# Fitting a minibinder to a GCN5-related N-acetyltransferase

How does a small protein grip a surface that mixes oily side chains, charges and backbone groups needing hydrogen bonds? Covering the hydrocarbon is favorable, but stripping water from an unpartnered polar group is costly. That was the problem posed by this site on a GCN5-related N-acetyltransferase from Gloeocapsa sp. PCC 7428.

Target sequence, possibly a single domain: MRSQPCMETRRLHENDLELLASAIWLLIPEEDRSDNIASDAYLKQALTDKNCYFILSEIDSTLIGYLSAFRFPAVETTSFQVYLCDIVVDKNFRRKGIGTRMIEELKRCA

Starting 76-residue minibinder: NKNFSFPYPRSRLLFTLKKGGPENRIEIEAEIVEKGGKLVAEVKVNIGPKVSEDEREFAMEIASALKRVLEEIIAQ

The predicted pose of the binder on its target:
């Protein structure tokens, strides 16, 4: 019996450097990203920043969705706010709730 | 900035979901506002007339998800 497709949505961490690089290359339109490949040092620094959120969606290990966000303090209310920076879903995988899953995962993590 | 933050009901987020000239652009504005003594989540989507149906549907999904998250924040 063949296995069902497995959809996974999770926050990337410092050990996910190659996944983050792959997501940018595969999912971000060429006109919206740097022509230069980000260095390993740059990506590791971004992934170790606890205030930076990088969320990835996969189906059977195929990268299909990406969300980035930044958490910052709102000291006047003793709280933190989250700013959504980018969200993309592979056009061939639209209408499957993937964007919704990534936004919900961001809320859970923040 | 009111992204996932409560008590800034007059703050709003405007971000460009899809870049382009006005005919091909998608912008989303999300905010928590007070109406009739209650906090409500309002999400507004500005979709250029030449944006494809597929991209329009994606924008509406994102807007709906943002609204639901803001409503959950208000309920806390």
């Amino acid at each position: 019996m063949r296995s069902q497709p497995c959809m996974e949505t999770r926050r990337l961490h410092e050990n996910d450097l190659e996944l983050l690089a792959s997501a940018i290359w595969l999912l971000i339109p060429e006109e919206d990203r740097s022509d230069n490949i980000a260095s390993d040092a740059y990506l590791k620094q971004a992934l170790t920043d606890k205030n930076c959120y990088f969320i990835l969606s996969e189906i059977d290990s195929t990268l299909i969705g990406y969300l980035s966000a930044f958490r910052f303090p709102a000291v006047e209310t003793t709280s933190f706010q989250v700013y959504l920076c980018d969200i993309v879903v592979d056009k061939n995988f639209r209408r499957k709730g993937i964007g919704t899953r990534m936004i919900e995962e961001l809320k859970r993590c923040a | 900035n009111k992204n996932f933050s409560f008590p800034y009901p007059r703050s709003r987020l405007l971000f460009t979901l899809k870049k382009g000239g006005p005919e091909n652009r998608i912008e989303i504005e999300a905010e928590i506002v007070e109406k009739g003594g209650k906090l409500v989540a309002e999400v507004k989507v500005n979709i250029g007339p030449k944006v494809s149906e597929d991209e329009r549907e994606f924008a509406m999904e994102i807007a709906s998800a943002l609204k639901r998250v803001l409503e959950e924040i208000i309920a806390q």

All structures and binding outcomes here were computed, not measured. Each variant was made from the reference, meaning the best design so far, and compared with it. Swapped residues always belong to the binder, and the residues they contact belong to the target.

## 1. Positions 13 and 62

With Leu13 to Gln in the binder's first strand and Ile62 to Gly in its helix, the design was predicted to bind far worse. Leu13 had rested on the target's Tyr83, and Ile62 on Ile87, Gly99 and Ile103. No reliable pose emerged, plausibly because both swaps removed hydrophobic surface and glycine also destabilizes helices.

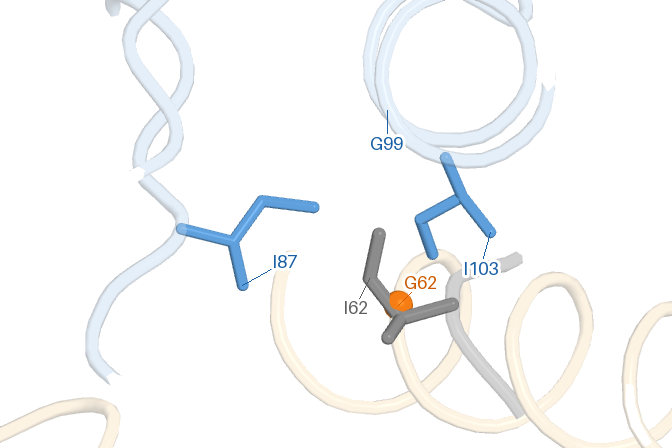
Ile62 to Gly near Ile87, Gly99 and Ile103, with the old side chain gray, the new one orange and target residues blue. The close-ups each come from a single predicted structure, whose polar contacts are dashed; the description keeps to bonds found in a majority of the models.

## 2. Positions 57, 69 and 72

The helix swaps Glu57 to Ile, Val69 to Thr and Glu72 to Phe were together predicted to bind much worse. The glutamates had formed salt bridges with Arg95 and Lys107 respectively, and Val69 had leaned on Lys107. Losing those charge pairs may explain why the model found no convincing pose.

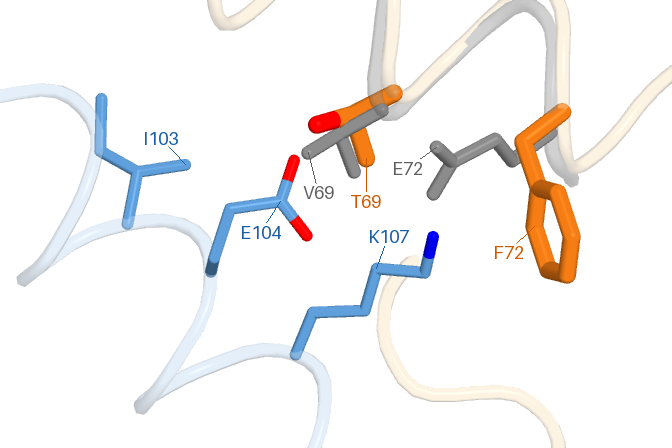
Val69 to Thr and Glu72 to Phe near the target's Ile103, Glu104 and Lys107.

## 3. Positions 17 and 62

Leu17 to Gln in a loop, plus Ile62 to Tyr in the helix, was predicted to bind far worse. Leu17 had only grazed Ile87, whereas Ile62 sat against Ile87, Gly99 and Ile103. The new pose was too uncertain to read, but tyrosine may have been too bulky there.

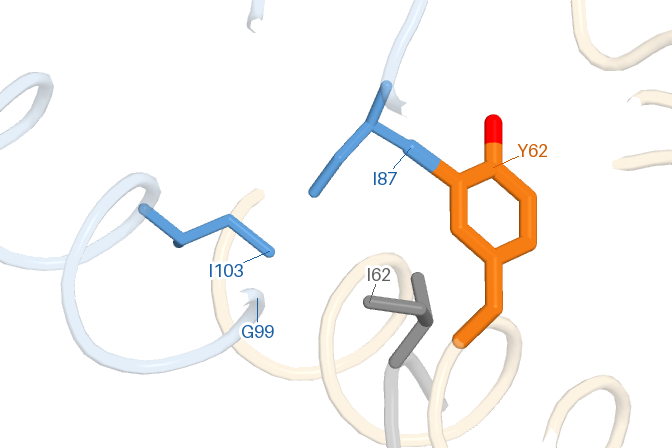
Ile62 to Tyr near the target's Ile87, Gly99 and Ile103.

## 4. Positions 10, 11 and 55

Arg10 to Lys and Ser11 to Tyr in the strand, with Glu55 to Asp in the helix, were predicted to bind better. Neither old strand residue had held a steady contact. In a shifted pose, Lys10 made a backbone hydrogen bond to Gln81, and Tyr11 brushed that residue. Asp55 formed a salt bridge with Arg94, which the longer glutamate had only skimmed. These polar contacts probably helped, and all three swaps entered the reference.

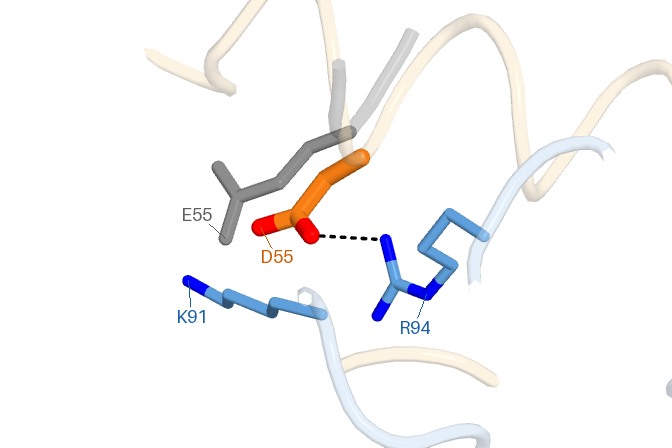
Glu55 to Asp near the target's Lys91 and Arg94.

## 5. Positions 15 and 58

A variant carrying Phe15 to Ala in a loop and Phe58 to Glu in the helix was predicted to bind much worse. Phe15 had covered Leu84, while Phe58 lay against Ile87, Val89 and Arg94. No dependable pose remained, perhaps because a carboxylate is costly to bury among hydrocarbon side chains.

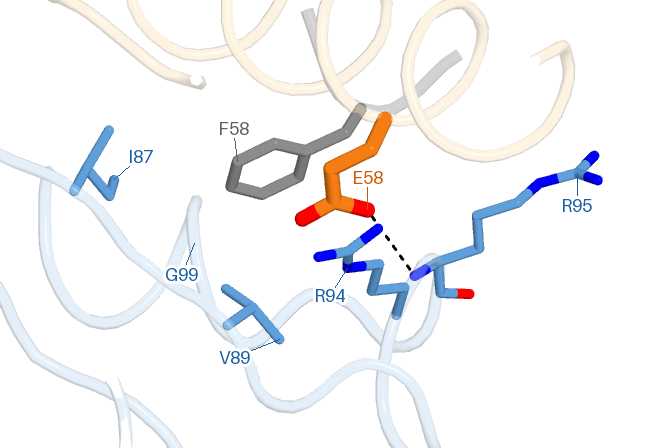
Phe58 to Glu near the target's Ile87, Val89, Arg94, Arg95 and Gly99.

## 6. Positions 13 and 15

Leu13 to Ile in the strand and Phe15 to Asn in the loop were predicted to bind better. The pose moved, and Ile13 took over Leu84 from Phe15, whereas Leu13 had by then been on Val82. Asn15 made no lasting contact. Pro9 settled on Phe80, and Lys10 paired with Phe80's backbone and touched Gln81, although Glu61 lost its bond to Gly99.

Both swaps were kept. Better strand pairing may explain the gain, and doing without Phe15 pointed toward Phe58 as the costlier loss in variant 5.

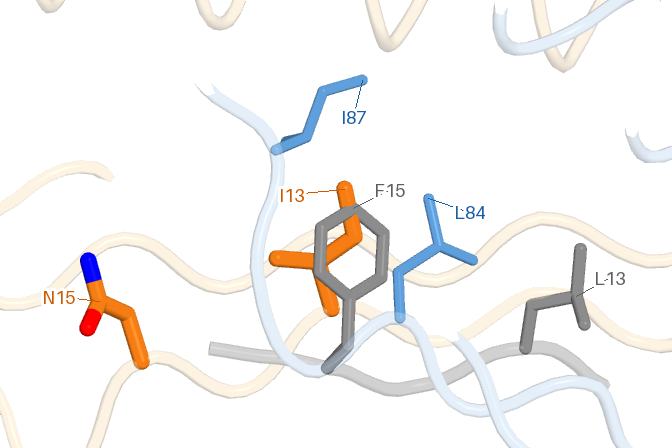
Leu13 to Ile and Phe15 to Asn near the target's Leu84 and Ile87, with the old binder overlaid on the new pose.

## 7. Positions 8 and 69

Combining Tyr8 to Trp in the strand with Val69 to Asp in the helix gave a design predicted to bind far worse, with no trustworthy pose. Tyr8 had paired with Phe80's backbone, and Val69 had touched Lys107. Aspartate might seem a match for lysine, but valine probably suited its hydrocarbon stem. Tryptophan's bulk may also have contributed.

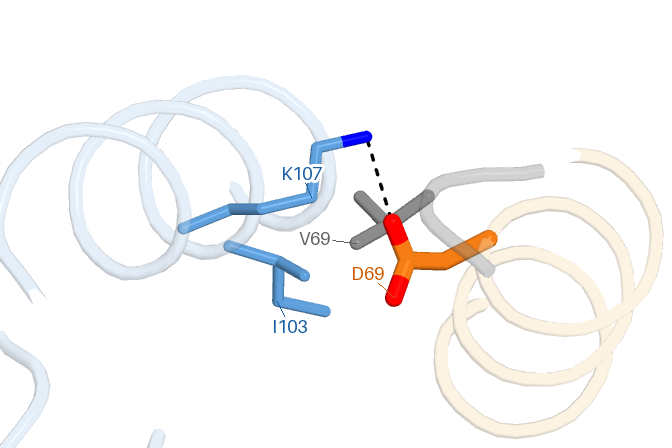
Val69 to Asp near the target's Ile103 and Lys107.

## 8. Positions 11 and 19

Tyr11 to Phe in the strand and Lys19 to Ser in a loop were predicted to bind worse. Phe11 kept tyrosine's contacts with Val82 and Leu84 and added Leu106, while Ser19 lost lysine's faint contact with Glu31, Asp32 and Arg33. Weaker attraction to those acids was possible, but the contacts did not clearly explain the drop.

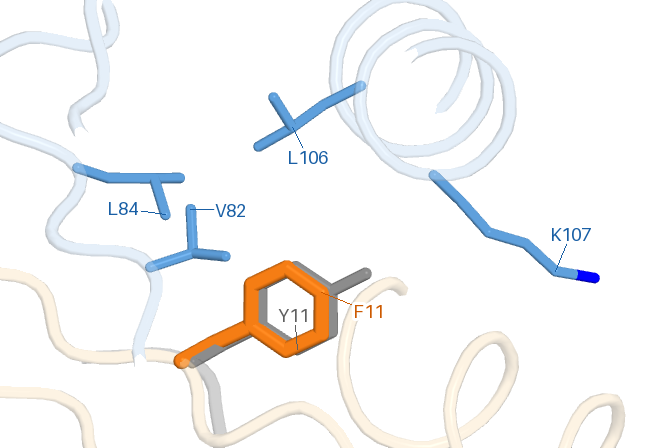
Tyr11 to Phe near the target's Val82, Leu84, Leu106 and Lys107.

## 9. Positions 58, 61 and 66

Phe58 to Leu, Glu61 to Arg and Leu66 to Phe, all in the helix, were predicted to bind much worse. Phe58 had spanned Ile87, Val88, Val89 and Arg94, Glu61 had hydrogen-bonded to Thr100, and Leu66 had met Ile103. With no reliable pose, the causes were inseparable, though arginine's side chain cannot replace glutamate as a hydrogen-bond acceptor.

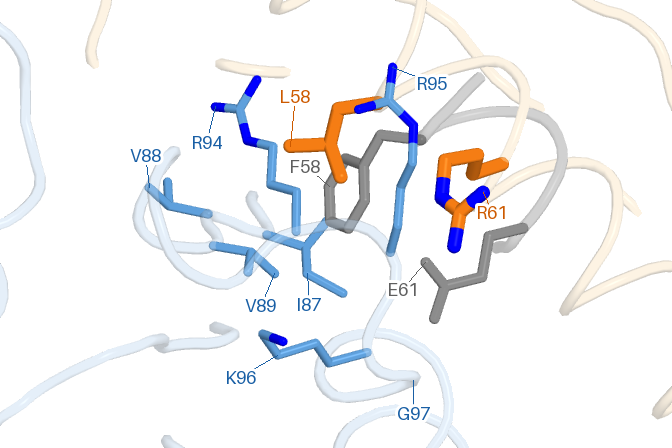
Phe58 to Leu and Glu61 to Arg near the target's Ile87, Val89, Arg94 and Arg95.

## 10. Positions 14 and 54

Leu14 to Gln in the strand and Asp54 to Glu in the helix left predicted binding about the same. Gln14 preserved both the packing and the backbone bond with Tyr83, suggesting that leucine was not required. Glu54 kept the backbone bond to Arg94 but lost the salt bridge, while Glu57 gained packing against Arg95. Neither swap was kept.

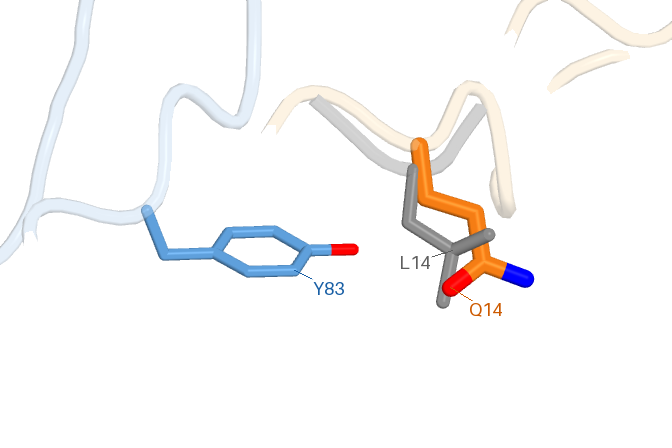
Leu14 to Gln beside the target's Tyr83.

## 11. Positions 65 and 69

With Ala65 to Leu and Val69 to Trp, both in the helix, the binder was predicted to bind far worse. Leu65 still touched Thr100 and Ile103, and Trp69 reached beyond Lys107 to Ile103 and Leu106. However, Glu61 lost its bonds to Thr100, and Lys10 its pairing with Phe80. The added bulk may have wedged the partners apart.

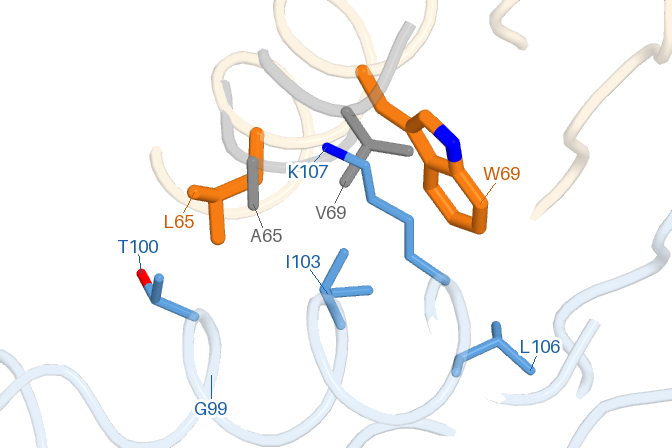
Ala65 to Leu and Val69 to Trp near the target's Thr100, Ile103, Leu106 and Lys107.

## 12. Positions 8 and 12

The strand swaps Tyr8 to Met and Arg12 to Met were predicted to bind about equally well and were not kept. Met8 lost the backbone pairing with Phe80, and Met12 lost that with Val82 and Leu84, only brushing Tyr83. Pro9 and Lys10 lost contacts too. The contacts did not explain why this cost so little.

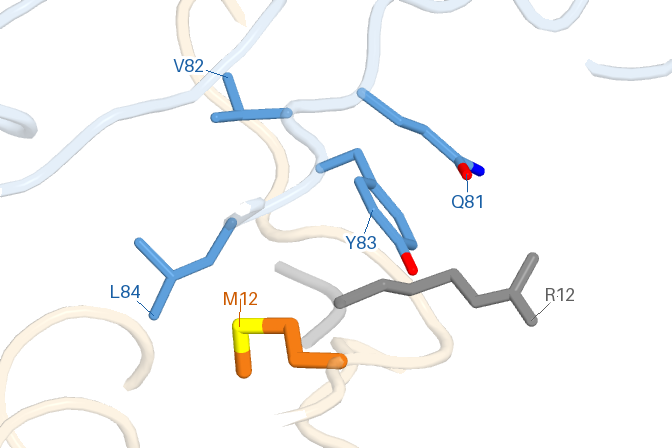
Arg12 to Met near the target's Gln81, Val82, Tyr83 and Leu84.

## 13. Positions 9 and 18

Pro9 to Ala in the strand, alongside Lys18 to Phe in a loop, was predicted to bind worse. Alanine gave up proline's contact with Phe80, and the uncharged Phe18 merely grazed Asp32, lysine's salt-bridge partner. Backbone pairing also slipped at Lys10 and Arg12. Since variant 12 had tolerated similar strand losses, the missing salt bridge was a reasonable suspect.

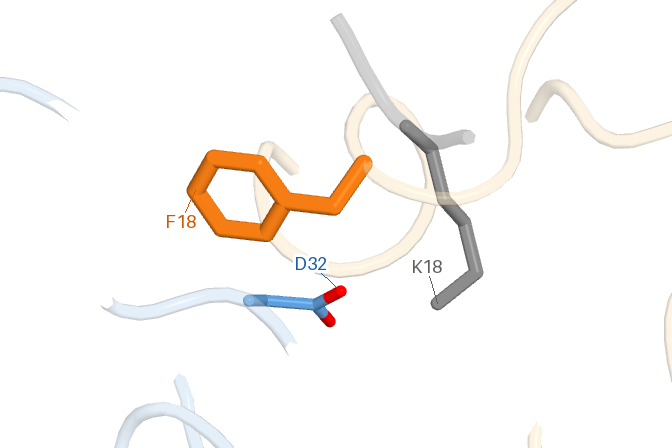
Lys18 to Phe near the target's Asp32, with the old binder overlaid on the new pose.

## 14. Positions 4 and 14

Phe4 to Leu in the N-terminal loop and Leu14 to Glu in the strand were predicted to bind better. Leu4 made a backbone hydrogen bond to Thr78, where Phe4 had lacked a steady contact, and Tyr8 settled against Thr78 and Ser79. Glu14 still lay on Tyr83 but lost the backbone bond. Packing of Lys10 on Gln81 and Tyr11 on Leu84 also disappeared. The firmer N-terminal grip may have outweighed these losses, and both swaps joined the reference.

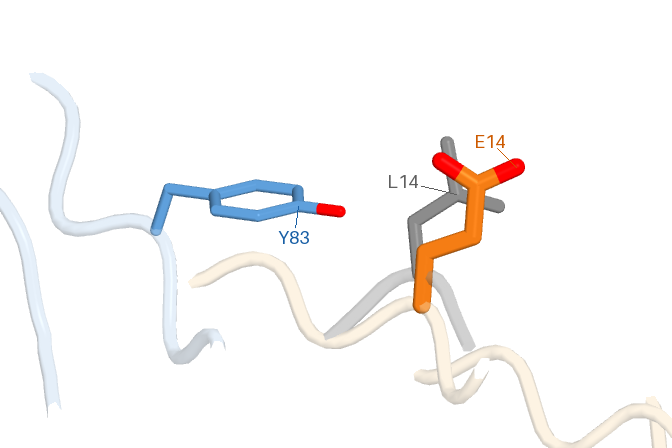
Leu14 to Glu beside the target's Tyr83.

## 15. Positions 8 and 66

Tyr8 to Ile in the strand with Leu66 to Lys in the helix was predicted to bind much worse. The pose shifted, and Ile8 lost tyrosine's contacts with Thr78, Ser79 and Phe80, while Leu4, Pro7 and Pro9 also let go. Lys66 only skimmed Leu84 and Ile103, where leucine had sat firmly on Ile103. Given the earlier tolerance of Met8, a charge beside this oily patch may have been the larger problem.

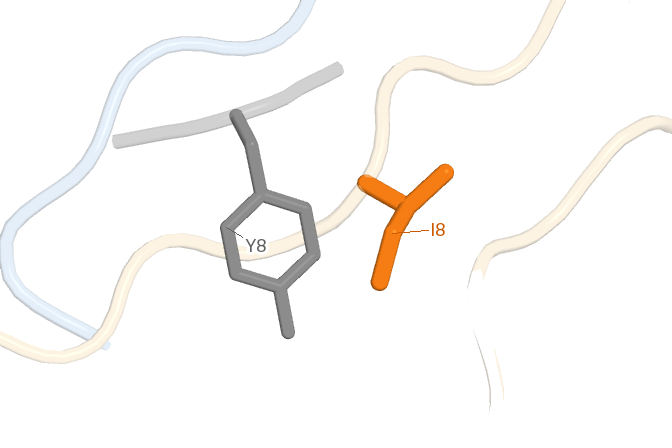
Tyr8 to Ile, with the old binder overlaid on the new pose and no target residue near enough to draw.

## 16. Positions 8 and 13

Predicted binding was essentially unchanged by the strand swaps Tyr8 to Phe and Ile13 to Leu. Phe8 retained backbone pairing with Thr78 and Phe80 but lost the packing against Thr78 and Ser79. Leu13 still covered Leu84, and Tyr11 regained contact there. The tyrosine hydroxyl thus seemed dispensable, but the reference stayed.

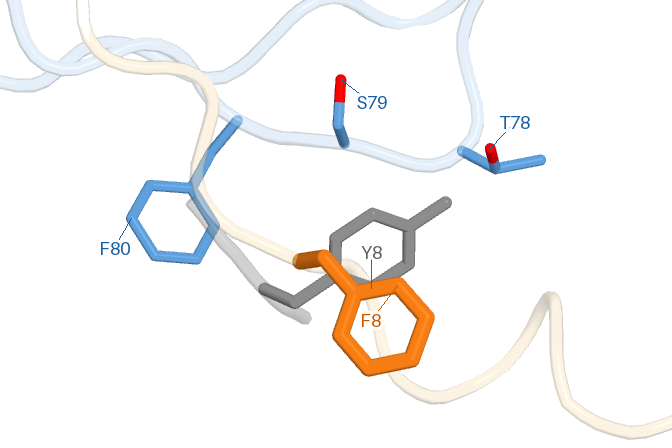
Tyr8 to Phe near the target's Thr78, Ser79 and Phe80.

## 17. Positions 58 and 62

Phe58 to Met and Ile62 to Gln, both in the helix, were predicted to bind far worse. Met58 held none of the ring's contacts with Ile87, Val89, Arg94 and Gly99. Gln62 still reached Ile87 and Ile103, but no longer Gly99. Leu4, Asp54 and Glu61 lost hydrogen bonds, despite extra packing by Tyr11 and Ile13. Flexible or polar replacements apparently seated the helix poorly.

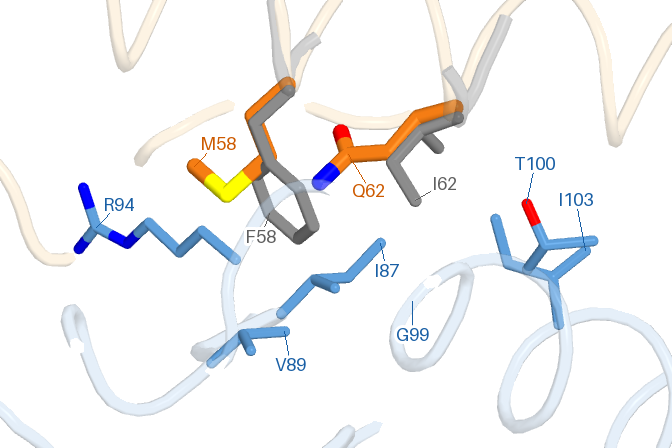
Phe58 to Met and Ile62 to Gln near the target's Ile87, Val89, Arg94, Gly99 and Ile103.

## 18. Positions 10 and 57

Lys10 to Tyr in the strand and Glu57 to Asp in the helix were predicted to bind worse. Tyr10 lay on Gln81 in place of lysine's backbone pairing with Phe80 and Val82, and Leu4, Pro7 and Tyr8 lost contacts nearby. Asp57 lost both packing and salt bridge with Arg95, probably because it was too short.

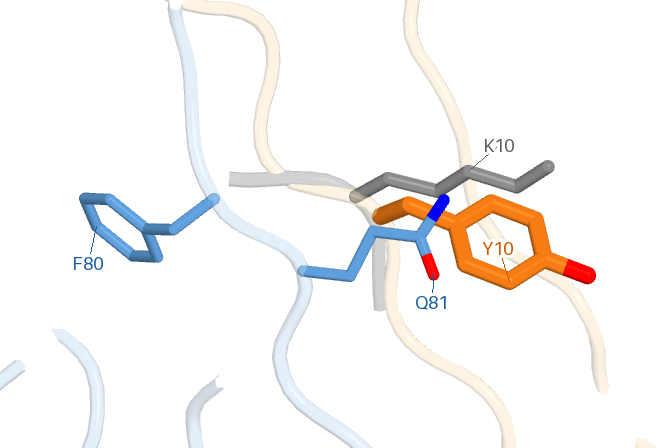
Lys10 to Tyr near the target's Phe80 and Gln81.

## What the predictions favor

The best design was variant 14, which also carried the swaps of variants 4 and 6. It had a confidently modelled interface and was predicted to bind far better than the start.

Final sequence: NKNLSFPYPKYRIENTLKKGGPENRIEIEAEIVEKGGKLVAEVKVNIGPKVSEDDREFAMEIASALKRVLEEIIAQ

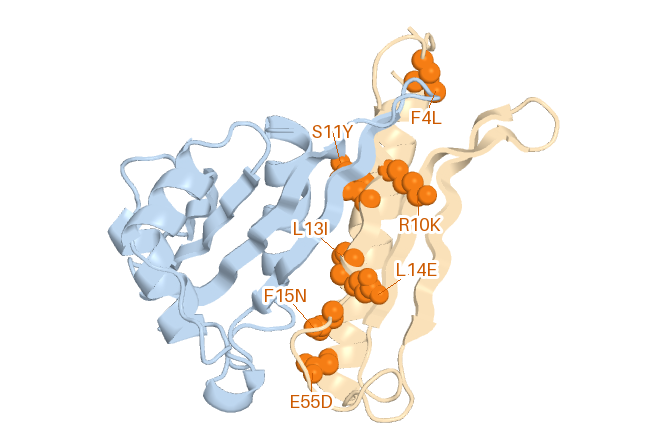
The final complex, with the target pale blue, the binder pale orange and side chains that differ from the start as orange spheres.

Because swaps always came in groups, preferences at single positions remain inferences. The predictions favored a helix with aromatic Phe58 and aliphatic Ile62 and Leu66 covering the target's Ile87, Val89, Gly99 and Ile103, followed by compact Ala65 against Thr100 and Val69 against Lys107. Around that core they favored acids: Asp54 and Asp55 for Arg94, the longer Glu57 for Arg95, and Glu61 as an acceptor for Thr100.

They also favored a strand pairing through binder positions 8, 10 and 12 with the target's Thr78, Phe80, Val82 and Leu84, supported by Pro9 on Phe80, Tyr11 on Val82 and Ile or Leu at 13 on Leu84. This side was more forgiving, accepting Gln or Glu at 14. The main things to avoid, by these predictions, were charges or polar groups on the helix's oily face, loss of the Phe58 ring, extra bulk at 62, 65 or 69, and removal of the acids facing Arg95 and Thr100.